# Fitting a nanobody to excinuclease ABC subunit C

A glutamate on one of the target's helices meets two kinds of chemistry at once: our starting binder lays a phenylalanine against it and offers it a hydrogen bond from an asparagine. The target is excinuclease ABC subunit C from Bacteroidota, possibly just one domain of it, and the binder is a 113-residue nanobody.

Target sequence: MFSTYIIYSQTADKYYVGSSSNPEDRLKKHRNKNKGFTNQASDWEFVFQKSFEDKSHALSYEREIKSWKSRKKIEKLIVESAKISG

Starting nanobody: QVQLVESGGGLVQPGRSLRLSCAASGYTVSSRINAWYRQAPGKQRELVASIFPSGNTYYADSVKGRFTISRDNGKNTVYLQMNSLKPEDTAVYYCNVLNSDYWGQGTQVTVSS

Predicted complex (target, then binder):
């Protein structure tokens, strides 16, 4: 199982897109202000996750989301994922 | 510990308005995506409205132009202003942090002549 995830920080007012077999462990690393994009803040929270059976599909989905370069499209994805919750 | 408490539901006639409130604790309402869902008898729960930290909002087609989601950061409260209510808006309304397990208890809205 490999997941594509999106996290948000209010402090940075930014989304970050990543993939991992262990999204919870990755979130801990993002919050510890390690090197990289997410070191601007420590208040990262998940706003989206999607699981795949293999790594290549998760990485492909991550690349697609990053290619949008659009906050509005990211937010639409998050809303669409929520319509089936409940 | 996140807690969400809805209030403001009631019985109203068609065409009238109600304002629902969701008092939040354990997080800051401006830091998360807050949402209202509703569930009519025998129906699945459906997303009604959401508000993002940026202030961007999303609405179900059935409520666009009639419902407004908002928040008051000073009171840490999320609102749903429901105007021009119709019988088909009758449901239990739930406050939620989007894509999470945090739900309020629900508040009943009944629209009937």
């Amino acid at each position: 199982m490999f997941s594509t995830y999106i996290i948000y920080s209010q402090t940075a007012d930014k989304y970050y897109v990543g993939s991992s077999s262990n999204p919870e462990d990755r979130l801990k690393k993002h919050r510890n202000k390690n090197k990289g994009f997410t070191n601007q803040a420590s208040d990262w929270e998940f706003v989206f996750q999607k699981s795949f059976e293999d790594k290549s599909h998760a990485l492909s989905y991550e690349r697609e989301i990053k290619s949008w370069k659009s906050r509005k499209k990211i937010e639409k994805l998050i809303v669409e994922s929520a319509k089936i919750s409940g | 510990q996140v807690q969400l408490v809805e209030s403001g539901g009631g019985l109203v006639q068609p065409g009238r308005s109600l304002r629902l409130s969701c008092a939040a604790s354990g997080y800051t309402v401006s830091s998360r995506i807050n949402a209202w869902y509703r569930q009519a008898p025998g129906k699945q729960r459906e997303l009604v409205a959401s508000i993002f930290p940026s202030g961007n909002t999303y609405y179900a087609d059935s409520v666009k132009g009639r419902f407004t989601i908002s928040r008051d950061n000073g009171k840490n409260t999320v609102y749903l202003q429901m105007n021009s209510l119709k019988p088909e808006d009758t449901a239990v309304y739930y406050c939620n942090v989007l894509n999470s397990d945090y739900w309020g208890q629900g508040t009943q809205v009944t629209v009937s002549s």

Residues are numbered sequentially along each chain, not by an antibody scheme. The structures and outcomes here are all predictions from a structural model, plausible but untested by experiment.

That glutamate is the target's Glu75. The nanobody's CDR2 loop covers its helix, CDR1 reaches across to the target's Gln10, Glu45 and Val47, and CDR3 lies between strand and helix. Each round makes substitutions in the best design so far, called the parent.

## Round 1: S31L + F52L

Computed binding goes down sharply. In the parent, Ser31 of CDR1 touches the target's Gln10, and Phe52 of CDR2 spans its Glu75, Ile78 and Val79. The variant has no reliable placement, so either a crowded position 31 or the missing ring could be responsible.

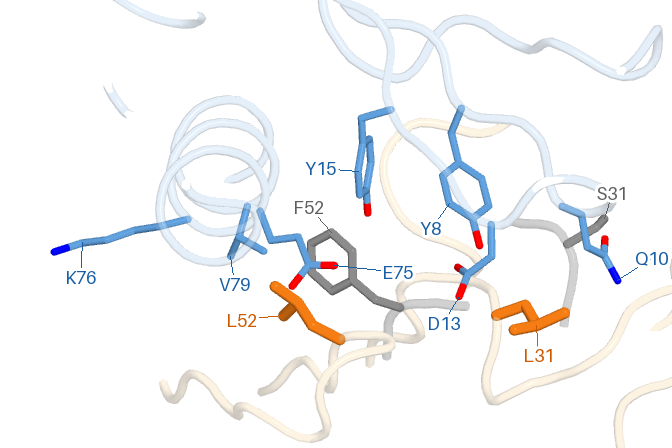
S31L + F52L near the target's Gln10, Glu75 and Val79, with old side chains gray, new ones orange and target residues blue. These views use one predicted model apiece and draw its polar contacts as dashes; a bond that most other predictions lack is treated as absent in the text.

## Round 2: I33G + Y58L

This pair is predicted to bind far worse, and the model cannot settle on a complex. Glycine removes the CDR1 side chain resting on the target's Val47 and Ile78, while leucine replaces the CDR2 ring on its Val79. Both plausibly cost hydrophobic contact.

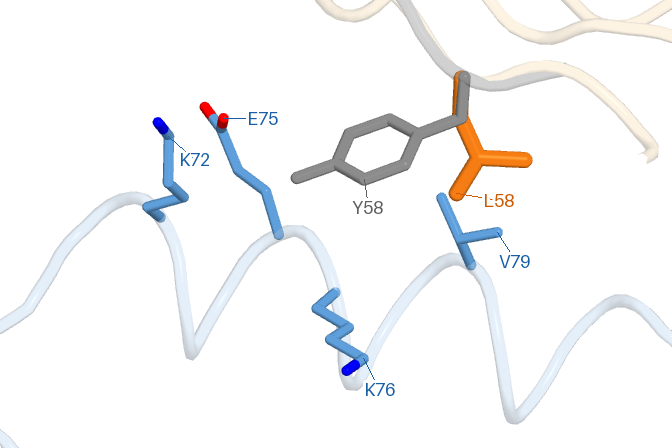
Y58L overlaid on the parent's pose, beside the target's Glu75 and Val79.

## Round 3: S54K

The lysine comes out ahead in the prediction. Ser54 in CDR2 only grazes the target's Arg71 and Glu75, whereas Lys54 reaches its Asp13 and forms a salt bridge. That charge pair probably outweighs the contact lost between the binder's Phe52 and the target's Ile78. S54K joins the parent.

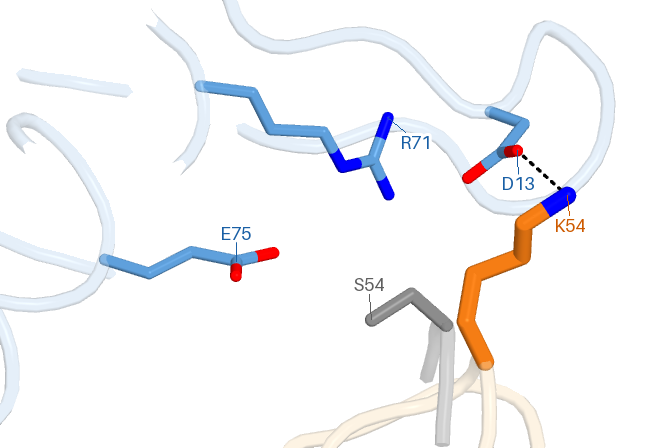
S54K among the target's Asp13, Arg71 and Glu75.

## Round 4: F52L + K54R

Computed binding goes down. Leu52 keeps the target's Glu75 but lets go of Val79. Arg54 preserves the Asp13 salt bridge, yet brings its positive charge close to the target's Arg71. Thinner packing and repulsion may both contribute, and the parent stays.

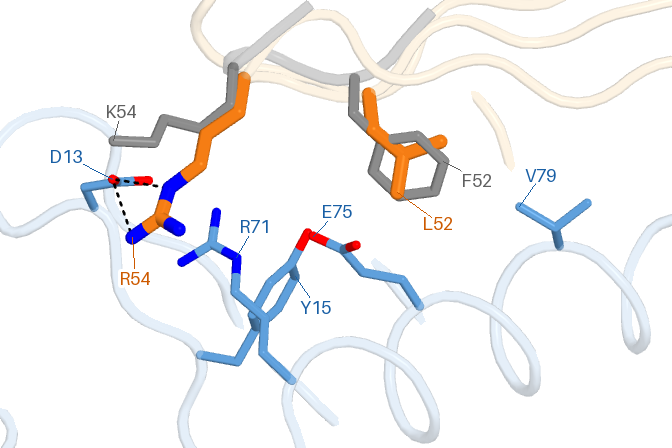
F52L + K54R with the target's Asp13, Arg71, Glu75 and Val79.

## Round 5: I33F + N99L

The variant falls far behind in the prediction. Phe33 leaves the target's Val47 for Ile78, Val79 and Ala82. In CDR3, Leu99 lies along target residues 46 to 49 but cannot make Asn99's hydrogen bonds to Ser81 and the backbone of Val47 and Ile78. The nanobody shifts, and its Ser30 and Ser31 lose the target's Gln10, so the new hydrophobic contacts seem to come at the expense of the overall fit.

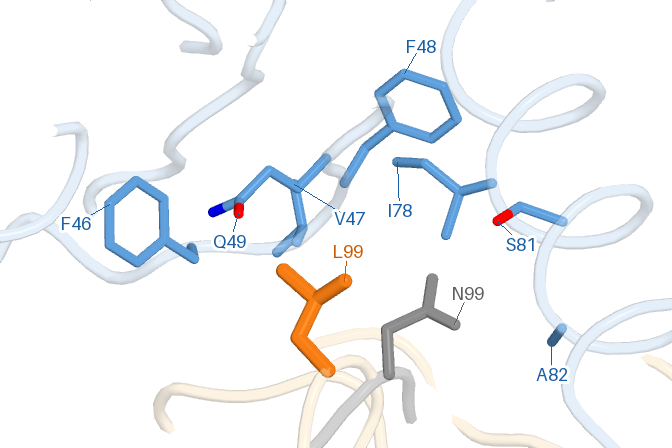
N99L beside the target's Phe46, Val47, Phe48 and Gln49.

## Round 6: Y58F + L98I

Together these are predicted to bind better, and both are carried forward. Without its hydroxyl, the ring at 58 stays on the target's Val79 and trades Lys83 for Glu75. Ile98 in CDR3 touches the target's Ala82, as leucine did.

Nearby, the binder's Phe52 regains Ile78, its Tyr37 picks up Gly86, and its Asn99 gains Phe46 while losing hydrogen bonds to Val47 and Ser81. This round alone cannot say which substitution helps.

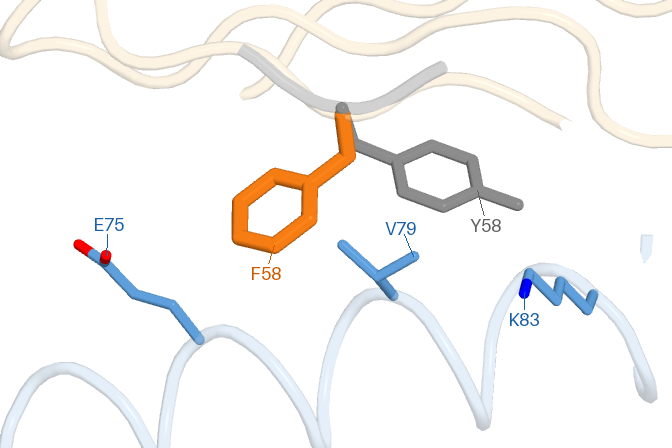
Y58F with the target's Glu75, Val79 and Lys83.

## Round 7: I33R

Computed binding goes down steeply, and no dependable pose emerges. Ile33 sits against the target's Val47 and Ile78, two greasy side chains that offer a long, charged arginine nothing to pair with. This spot appears to need a nonpolar residue.

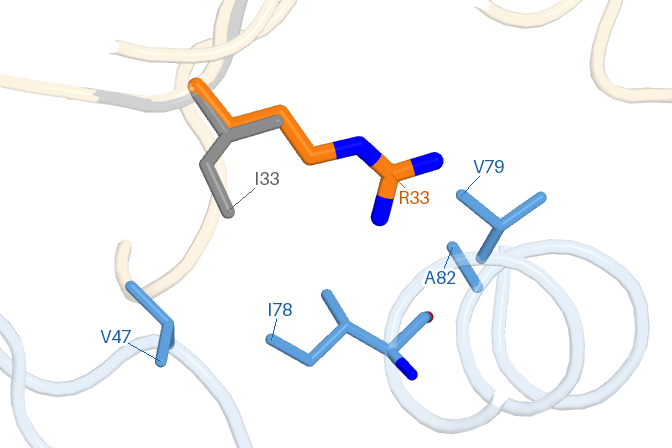
I33R overlaid on the parent's pose, near the target's Val47 and Ile78.

## Round 8: S50H + F58W

The prediction puts this pair far behind, with its position on the target uncertain. In the parent's CDR2, Ser50 just brushes the target's Val79 and Phe58 lies against it. Enlarging both may overcrowd that part of the helix.

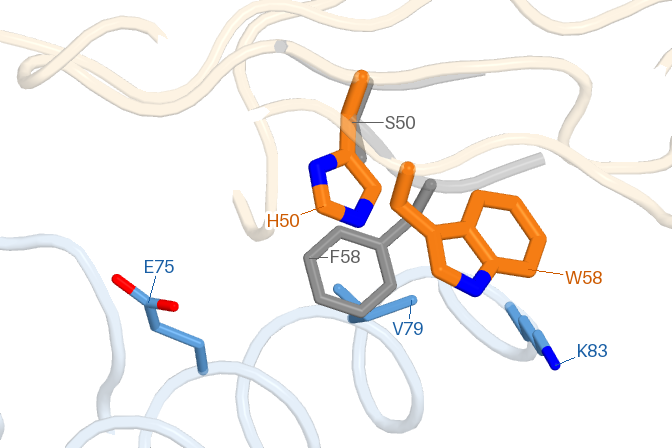
S50H + F58W around the target's Glu75, Val79 and Lys83.

## Round 9: F58Y

Computed binding is essentially unchanged, so the parent keeps phenylalanine. Tyr58 holds the target's Val79, gives up Glu75, and touches and hydrogen-bonds to Lys83. Since either ring serves, the gain in round 6 likely comes from L98I, although its unchanged Ala82 contact does not show why.

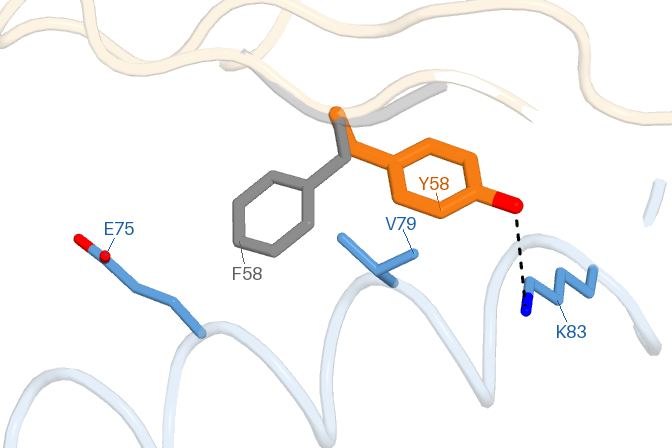
F58Y beside the target's Glu75, Val79 and Lys83.

## Round 10: N56G

Glycine here is predicted to bind much worse. Asn56 in CDR2 hydrogen-bonds to the target's Glu75, while Gly56 makes no lasting contact, and the neighboring Phe58 slips off Glu75 too. The amide probably anchors the loop, and glycine's flexibility may add to the cost.

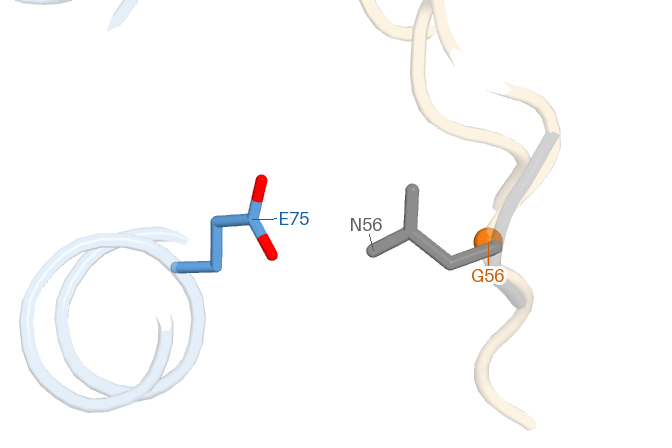
N56G facing the target's Glu75.

## Round 11: N99H

Histidine comes out behind in the prediction. It keeps Asn99's contacts with the target's Val47 and Phe48, but loses Phe46 and the hydrogen bond to Gln49. New framework contacts with the target's Ile84 and Ser85 do not compensate. A small amide seems to suit this strand better than a ring.

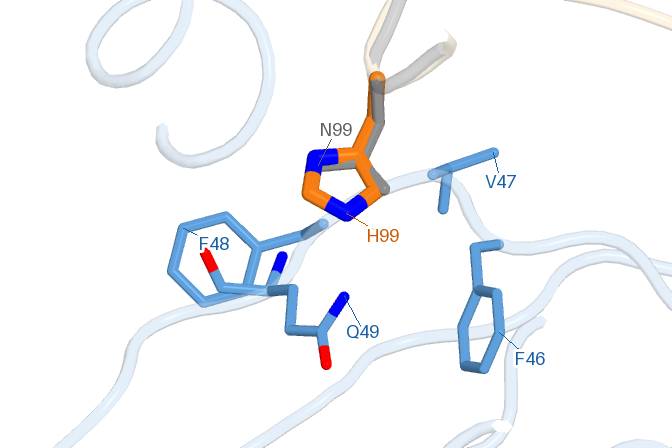
N99H along the target's Phe46, Val47, Phe48 and Gln49.

## Round 12: R32S + N99G

Computed binding goes down by a wide margin. In CDR1, serine gives up Arg32's salt bridge with the target's Glu45, while Gly99 retains only a glancing touch on its Phe46. The binder's Ser30 also loses its hydrogen bonds to Gln10. With two anchors removed together, neither can take all the blame.

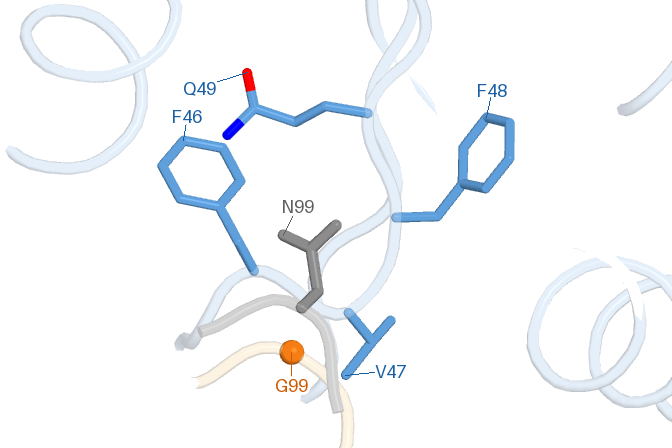
N99G next to the target's Phe46, Val47, Phe48 and Gln49.

## Round 13: F52L + K54R

On the current parent, this pair is predicted to bind far worse, a bigger drop than in round 4. Leu52 loses the target's Ile78 as well as Val79, and Arg54 again bridges to its Asp13 while approaching Arg71. The parent now has more contact at 52 to lose, which may explain the steeper fall.

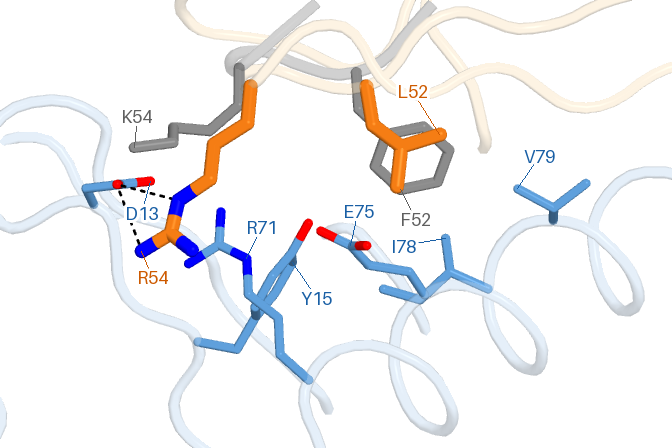
F52L + K54R with the target's Asp13, Arg71, Glu75, Ile78 and Val79.

## Round 14: R32K

Computed binding goes down, even though the charge is conserved. Lys32 hardly reaches the target's Glu45, and the salt bridge disappears, as does the contact between the binder's Ile33 and the target's Ile78. Arginine's longer reach and broad guanidinium group are probably what secure the acid.

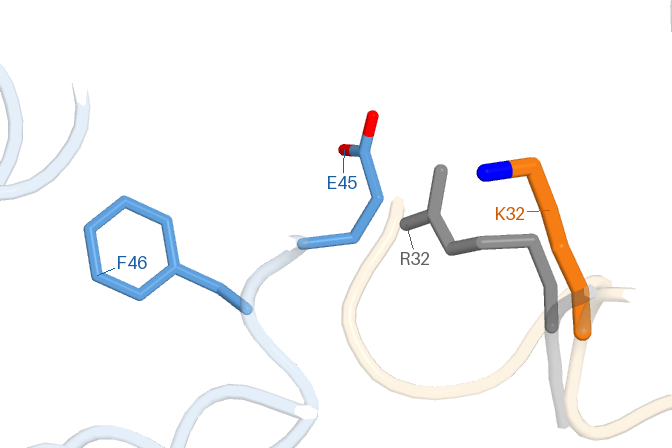
R32K near the target's Glu45 and Phe46.

## Round 15: R32N + K54N

This variant lands far behind in the prediction. Asn32 has no stable partner, and Asn54 leaves the target's Asp13 for its Arg71. Both salt bridges are gone and the nanobody shifts, suggesting that short, neutral amides cannot stand in for the two charges.

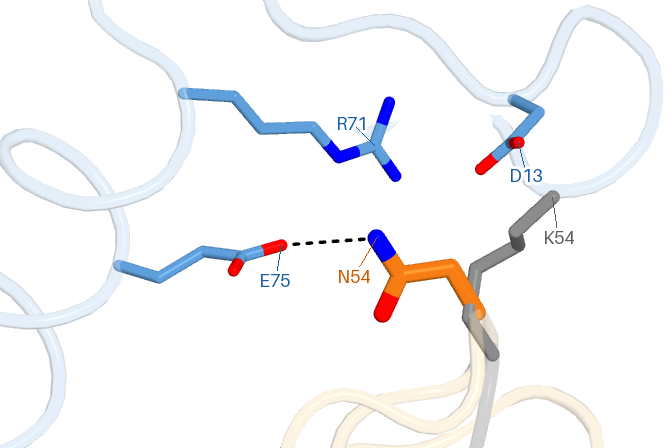
K54N among the target's Asp13, Arg71 and Glu75.

## Round 16: R32F

The aromatic replacement is predicted to bind much worse. Phe32 cannot pair with the target's Glu45 and finds no other steady contact, while the binder's Asn99 loses Phe46 and its hydrogen bond to Gln49. Bulk alone appears no substitute for arginine's charge.

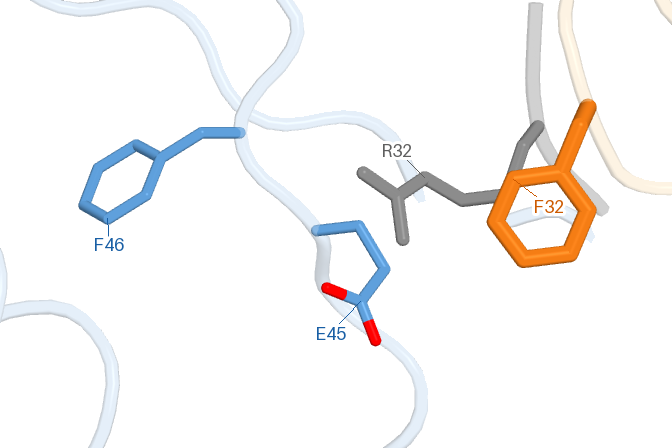
R32F beside the target's Glu45 and Phe46.

## Round 17: F58P

Proline comes out behind in the prediction. It still touches the target's Val79 but loses Glu75, without gaining Lys83 as tyrosine does. Its smaller surface or constrained backbone may be the reason.

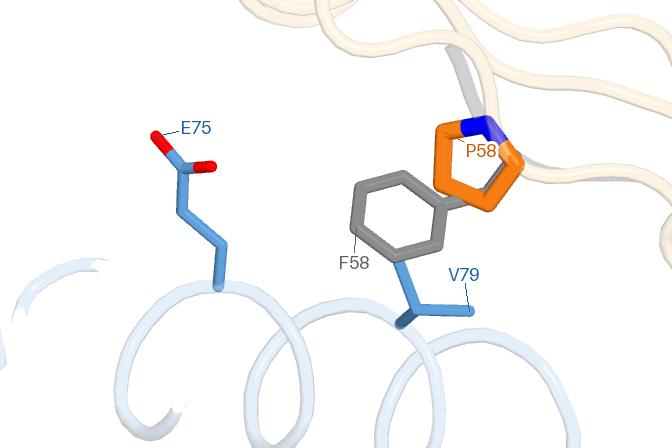
F58P with the target's Glu75 and Val79.

## What this target wants

The best design is the parent from round 6, carrying S54K + Y58F + L98I. It is predicted to bind far better than the start, with moderate confidence in the modelled interface.

Final nanobody: QVQLVESGGGLVQPGRSLRLSCAASGYTVSSRINAWYRQAPGKQRELVASIFPKGNTFYADSVKGRFTISRDNGKNTVYLQMNSLKPEDTAVYYCNVINSDYWGQGTQVTVSS

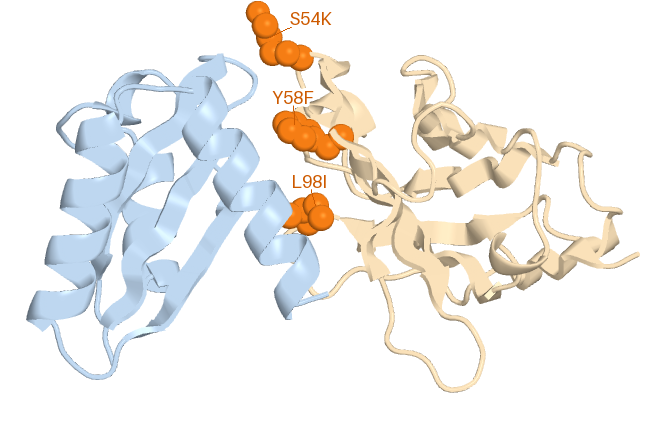
The final complex, with the target pale blue, the binder pale orange and the side chains changed from the start as orange spheres.

The predictions favor a hydrophobic center over the target's Val47, Ile78, Val79 and Ala82. On the binder, that means isoleucine at 33 and 98, phenylalanine at 52, and phenylalanine or tyrosine at 58.

Around it, they favor well-matched polar partners: the binder's Arg32 for the target's Glu45, Lys54 for Asp13, Asn56 for Glu75, and Asn99 along the strand ending at Gln49. The binder's Ser30 and Tyr37, never varied, add hydrogen bonds to the target's Gln10 and the backbone of Ala82.

They disfavor a charge at 33, glycine at 56, histidine at 99, proline at 58 and every replacement tried for Arg32, even lysine. Evidence from paired substitutions also cautions, less firmly, against shrinking Phe52, crowding the target's Val79 with larger rings, and bringing a positive charge near its Arg71.